Mutating a minibinder against a Hahella DUF4136 protein

The binder covers a surface built around an exposed β-strand of its target, a DUF4136 domain-containing protein from Hahella sp. CCB-MM4. Aromatic and acidic side chains lie on and around this strand, and helices flank it.

Target sequence: MKRLKYSLLSMLLLGCSDEEYGFKPSDDVLANNYFEQYLKDAGIPYSKNPDGFFLSDKNNIERMRPLASKANEKVLSTSSVRISGECEESIVMSMIKDTDLIYDWSSDGDAAVIRTNKADADRANLLGIISIAKRDCTD

Starting binder, 68 residues: MEKLHIEIEGNPAVIYIEKDKKGKKWAVLKQTYKDGAEQLLKITPKQMEELLKAFAPEALERFRKLAQ

Computed backbone of the complex, before any changes:
Amino acid sequence: MKRLKYSLLSMLLLGCSDEEYGFKPSDDVLANNYFEQYLKDAGIPYSKNPDGFFLSDKNNIERMRPLASKANEKVLSTSSVRISGECEESIVMSMIKDTDLIYDWSSDGDAAVIRTNKADADRANLLGIISIAKRDCTD
Amino acid sequence: MEKLHIEIEGNPAVIYIEKDKKGKKWAVLKQTYKDGAEQLLKITPKQMEELLKAFAPEALERFRKLAQ
């Protein structure tokens, strides 16, 4: 509480345009995707540097830390689904766009792998989306 | 590159000096929290001295030698 009045950011009244202030939740792409969405939802403007840090004004850094922690909590319990074939990928991509799901869509050979938080996958009915795609693409 | 390893509020931090293309010195601090998240500060050496006076005064002389 007293330390919030004397935070790192309160020490500097004169800023340089080349100063950098930022956070990186982890090297996990899914965590970074959650963190980015949390920054957007909170209205915190940001950019990314080459090392993967999300940079913002010094006034925003204290607000960013709990959001980075929240993002890291999301990746403690994940589910992954594997999709193969252009037909299935097309249908899943079309349907997932109508959800608010945050995910990591990657490749494993010819297959696509979709990884997300387990509870969020359940809420978005990701397995239902996959089932529809598989049913519609067997014909 | 020479780096100063300290602790701020119970979290490990690393401080080092960078030079930009114009030769200006910057002090970089990277602090790692318990959940693995990292905080980055790239500020002037004078700003870093003010930070260390407030949060890790025992490291101030070591930082001044680093920043020479």

The binder's fourth strand pairs with the target strand, with backbone hydrogen bonds from binder Glu38, Leu40 and Lys42 to target Lys24, Gly22 and Glu20. All structures and binding effects here come from computed models of the complex, not from measurement. Each step mutates the best design so far.

Step 1 introduces E38Y and L40Y into the starting binder, where both residues rest against target Phe53. Under these mutations, predicted binding is far worse. The tyrosines keep the strand pairing and hydrogen-bond to target Asp27 and Glu20, but contacts with target Arg65 and Ser69 disappear. The added bulk may pull the binder off that helix.

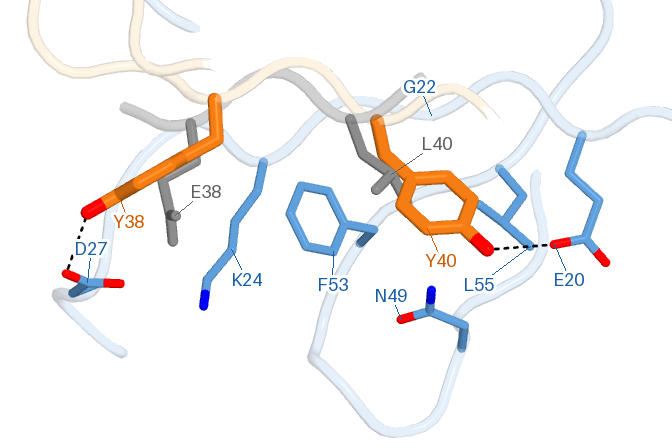
L40Y and E38Y, with old side chains gray, new ones orange and target residues, including Glu20, Asp27 and Phe53, blue. Dashes in these pictures mark polar contacts in a single prediction; a bond that most other predictions lack is treated as absent in the text.

Step 2 combines Q47W and F55E in the binder's first helix. Gln47 touches target Leu12 and hydrogen-bonds to Glu19, while Phe55 lies against target Tyr6, Ser7, Leu8 and Met11. Bearing both mutations, the binder is predicted to bind more strongly, and both are kept. Trp47 only grazes target Glu19, Glu55 has no stable partner, and binder Leu51 leaves target Leu8, so the contacts do not explain the gain.

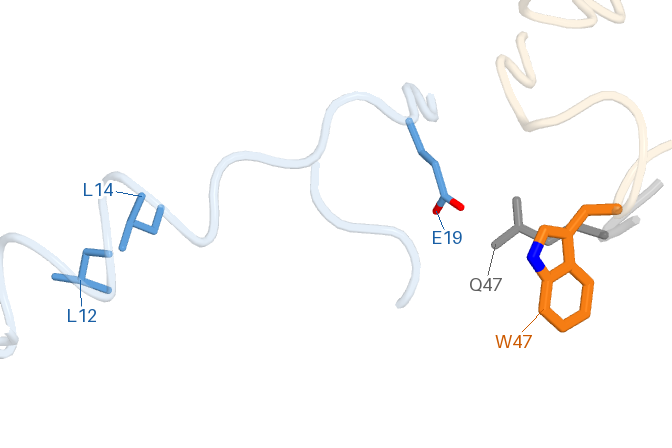
Q47W beside target Leu12, Leu14 and Glu19.

Step 3, D35W, replaces a loop aspartate that hydrogen-bonds to target Ser69. The predicted consequence is greatly weakened binding. Trp35 merely brushes target Asn72, the binder shifts, and its Tyr33 leaves target Arg65. A large ring probably cannot stand in for the short polar link to this helix.

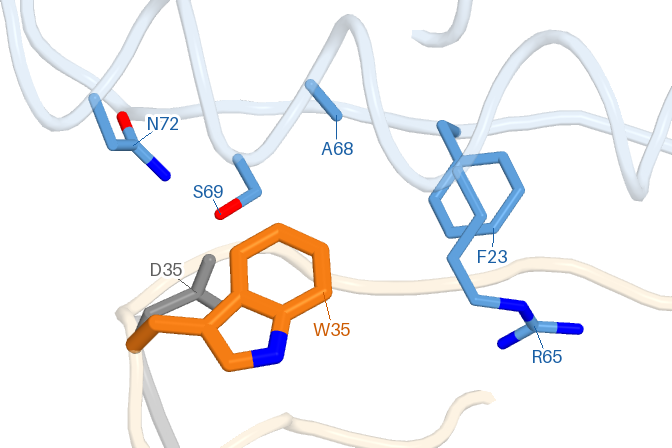
D35W with target Arg65, Ser69 and Asn72.

Step 4, A37V, enlarges a strand residue that touches target Pro25. Once it is in the sequence, predicted affinity is higher, and Val37 is carried forward. It settles against target Phe23 and Ala68, probably filling a hydrophobic gap. That seems to outweigh binder Tyr33 leaving target Phe23 and binder Asp20 nearing the like-charged target Asp18.

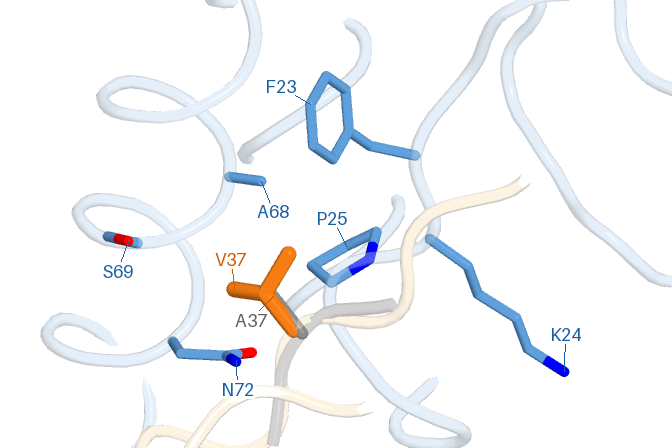
A37V among target Phe23, Pro25 and Ala68.

Step 5, T44S, trims a loop residue with no lasting target contact. Under T44S, modelled binding is essentially unaffected, and Thr44 stays. Serine finds no partner either, so the missing methyl group probably matters little.

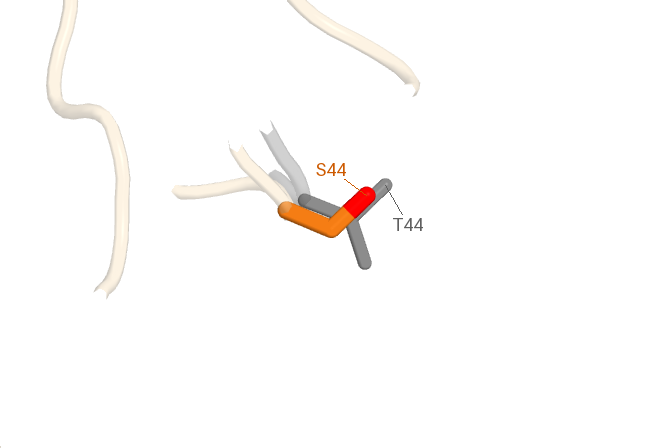
T44S, with no target residue near enough to draw.

Step 6, L40R, puts a charge where leucine leans on target Phe53. Bearing it, the binder is expected to bind less strongly. Arg40 keeps that contact and the strand pairing, and both it and binder Lys42 form salt bridges to target Glu20. These may not repay the cost of placing a flexible, charged group at a site suited to leucine.

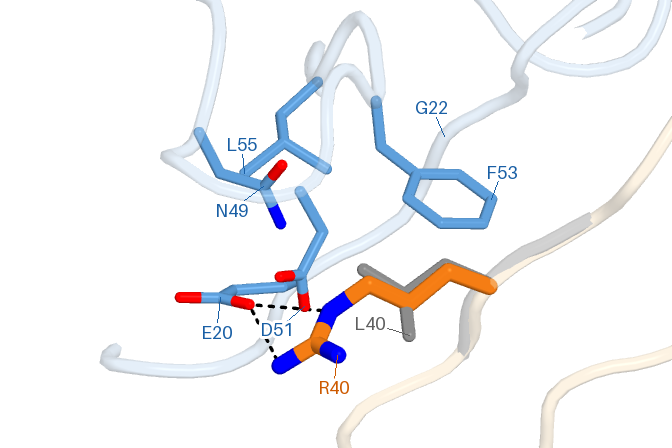
L40R near target Glu20, Gly22 and Phe53.

Step 7, Q31M, changes a third-strand residue that makes no stable contact with the target. The computed consequence is strengthened binding, and Met31 joins the best design so far. Methionine makes no such contact either, so the interface offers no direct explanation.

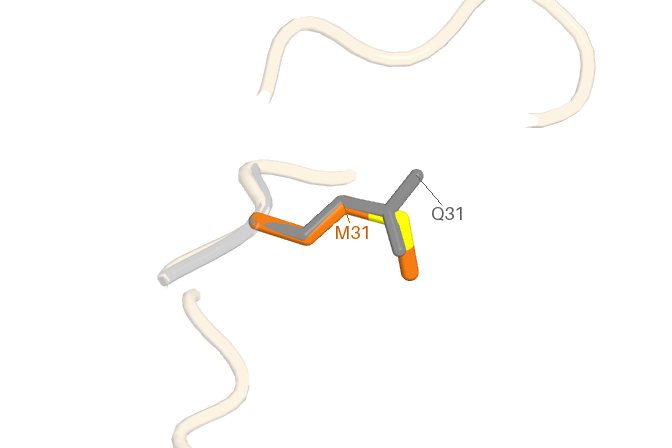
Q31M, with the old binder laid onto the new pose and no target residue near enough to draw.

Step 8 pairs K30L with Q39I. Lys30 forms a salt bridge to target Asp51 and touches Phe53, while Gln39 rests on target Phe23. With both in the sequence, predicted affinity is lower. The aromatic contacts survive, but the salt bridge does not. Its loss is a plausible cause, though the two mutations are not separated.

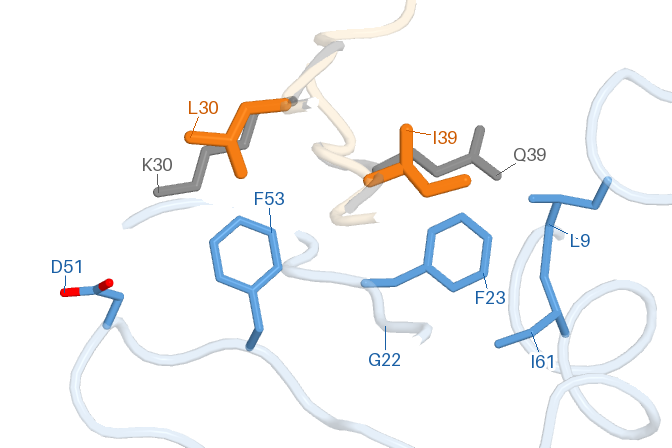
Q39I and K30L with target Phe23, Asp51 and Phe53.

Step 9, E50Y, replaces a helix glutamate lying against target Met11. Under E50Y, predicted binding is about the same, and Glu50 stays. Tyrosine holds no steady contact, which suggests that the original one contributes little.

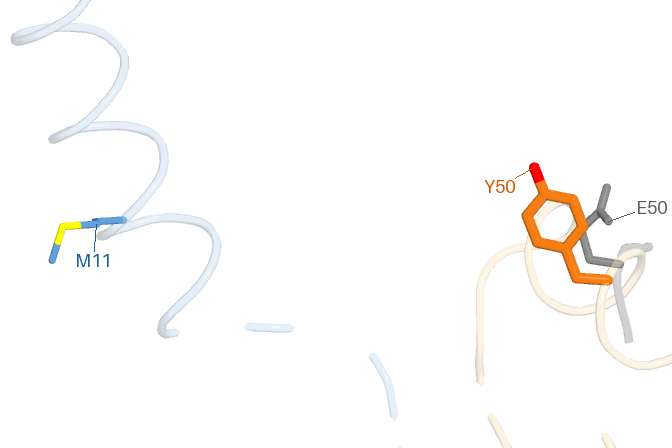
E50Y beside target Met11.

Step 10 combines D35A and V37L. Asp35 hydrogen-bonds to target Ser69 and has a backbone hydrogen bond with Asn72, while Val37 meets target Phe23 and Ala68. Bearing this pair, the binder is predicted to bind far less strongly. The model cannot place it reliably, so new contacts cannot be read. Losing the polar link while crowding the nearby hydrophobic site may be responsible.

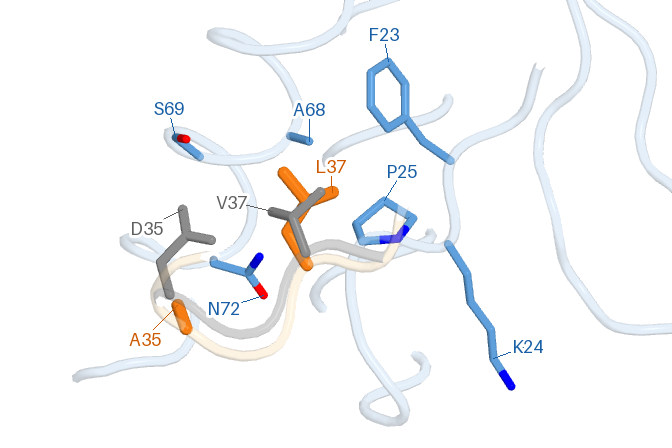
V37L and D35A with target Phe23, Ala68, Ser69 and Asn72.

Step 11 makes V37Y and Q39N, changing two residues that touch target Phe23. The predicted consequence is much weaker binding. Again the binder's placement is too uncertain to interpret. Tyrosine may be too large for the space valine fills, but the shorter asparagine could also contribute.

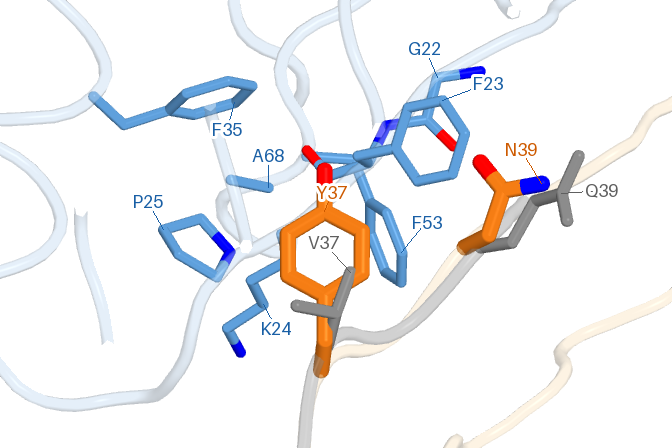
V37Y and Q39N laid onto the earlier design's pose, with target Phe23, Pro25 and Ala68.

Step 12, E50D, shortens the glutamate next to target Met11. Once it is in place, expected affinity is about unchanged, and the mutation is not kept. Aspartate loses the contact, as tyrosine does, again suggesting that it is dispensable.

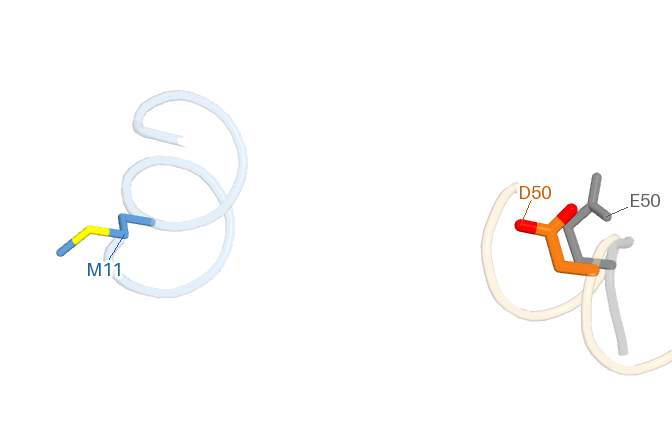
E50D beside target Met11.

Step 13 combines L40V and I43A, whose original side chains lie on target Phe53 and Tyr21, respectively. Under these mutations, modelled binding is worse. Val40 keeps the strand pairing and touches target Gly22 and Phe53, whereas Ala43 loses Tyr21 and only skims target Glu19. Uncovering that tyrosine may be the cost, although valine could share in it.

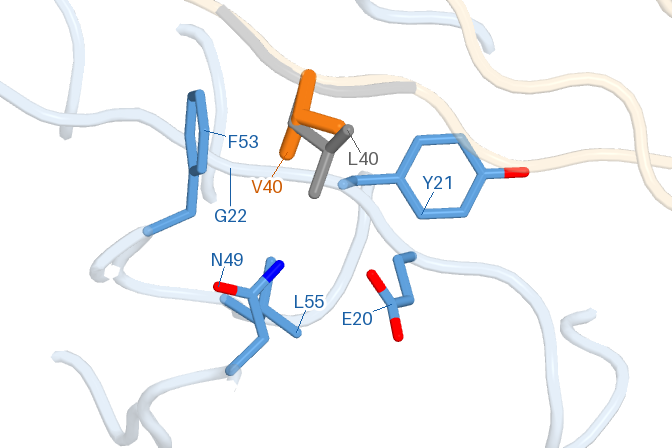
L40V with target Tyr21, Gly22 and Phe53.

Step 14, L51Y, alters a helix residue that now touches target Leu8 again. Bearing L51Y, the binder is predicted to bind about as strongly, so Leu51 remains. Tyrosine has no persistent partner, implying that this contact is also peripheral.

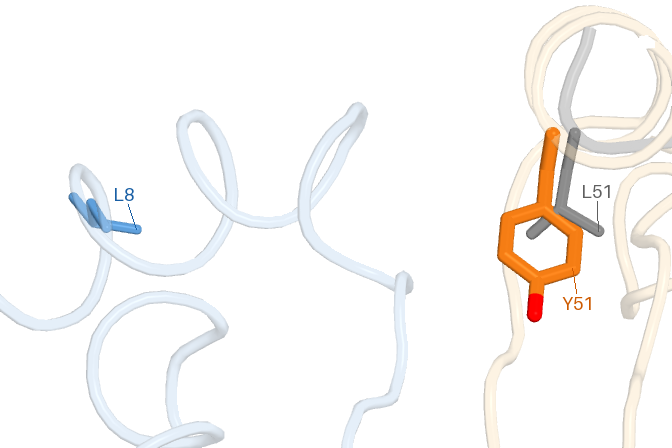
L51Y beside target Leu8.

Step 15 joins V37L to K42N. Val37 sits against target Phe23 and Ala68, and Lys42 meets target Glu20 through backbone pairing and a salt bridge. The computed consequence is greatly weakened binding. Leu37 keeps valine's partners and Asn42 trades the salt bridge for a hydrogen bond, while binder Asp35 loses target Ser69 and Asn72. Leucine may push that loop away, which would fit step 10, but V37L is not tested alone.

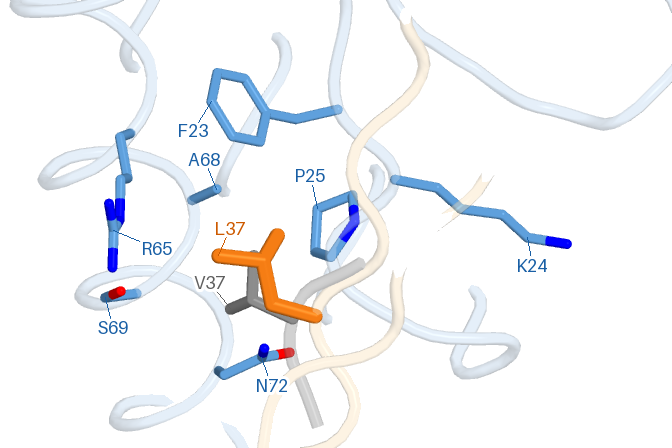
V37L among target Phe23, Ala68, Ser69 and Asn72.

Step 16, E55I, replaces a glutamate that only brushes target Leu4. With isoleucine in the sequence, predicted affinity is essentially unchanged, and Glu55 stays. Ile55 makes no stable contact, so its hydrophobic surface probably goes unused.

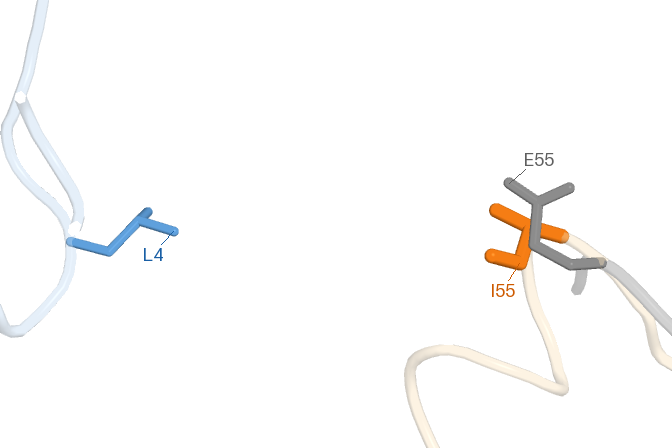
E55I near target Leu4.

Step 17, E38D, shortens a residue that pairs with target Lys24 and rests on Phe53. Under E38D, predicted binding is worse. Both contacts persist, leaving the loss unexplained by them, though aspartate's poorer fit to β-strands may play a part.

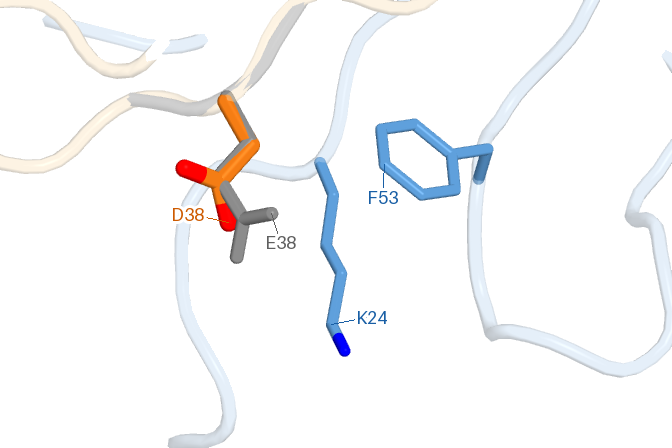
E38D with target Lys24 and Phe53.

Step 18, A54E, adds a charge at a helix position that no longer holds a target contact. Bearing A54E, the binder is expected to bind with about the same strength, and Ala54 is retained. The binder's pose moves, but Glu54 finds no partner, suggesting that it lies outside the working interface.

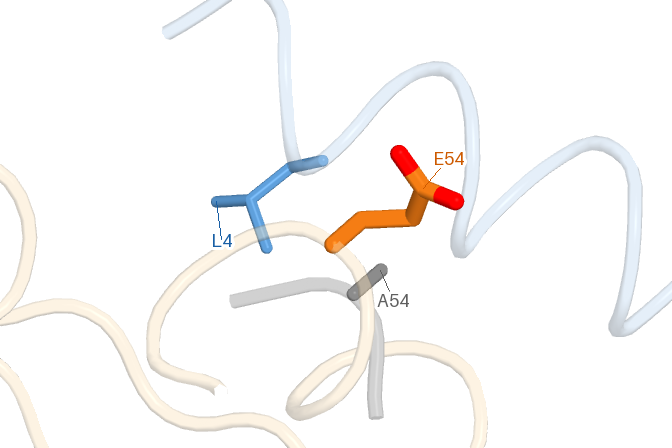
A54E near target Leu4.

The best design overall carries Q31M, A37V, Q47W and F55E. Its predicted binding is far better than the starting binder's, and its interface is modelled with confidence, with Trp47 now against target Met11 and Leu14.

Final binder: MEKLHIEIEGNPAVIYIEKDKKGKKWAVLKMTYKDGVEQLLKITPKWMEELLKAEAPEALERFRKLAQ

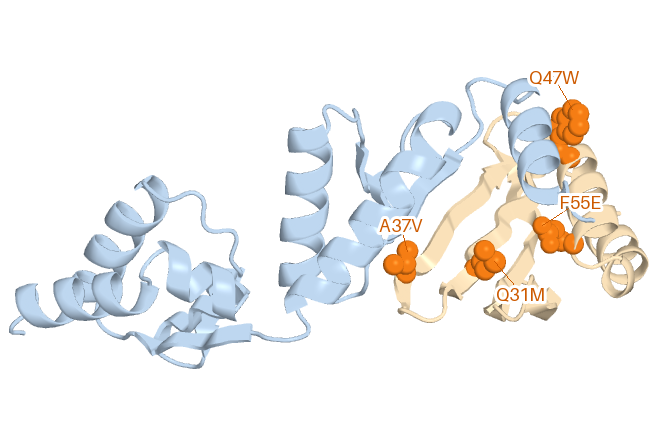
The final complex, with the target pale blue, the binder pale orange and side chains that differ from the start as orange spheres.

The predictions favor a binder that pairs its strand with target Glu20, Gly22 and Lys24 and covers the neighboring aromatic rings. On the binder, this means a compact valine at 37 against target Phe23 and Ala68, glutamate at 38 and leucine at 40 over target Phe53, and probably a hydrophobic residue as large as Ile43 on target Tyr21. Polar links appear to secure the edges: binder Asp35 to target Ser69 and Asn72 and, judging only from paired mutations, binder Lys30 and Lys42 to target Asp51 and Glu20.

Met31 and the combination of Trp47 with Glu55 are also favored in the binder, for less clear reasons, while positions 44, 50, 51, 54 and 55 tolerate the single mutations tried. The changes to avoid are tryptophan at 35, aspartate at 38, arginine at 40, tyrosines at 38 and 40 together, and probably side chains larger than valine at 37.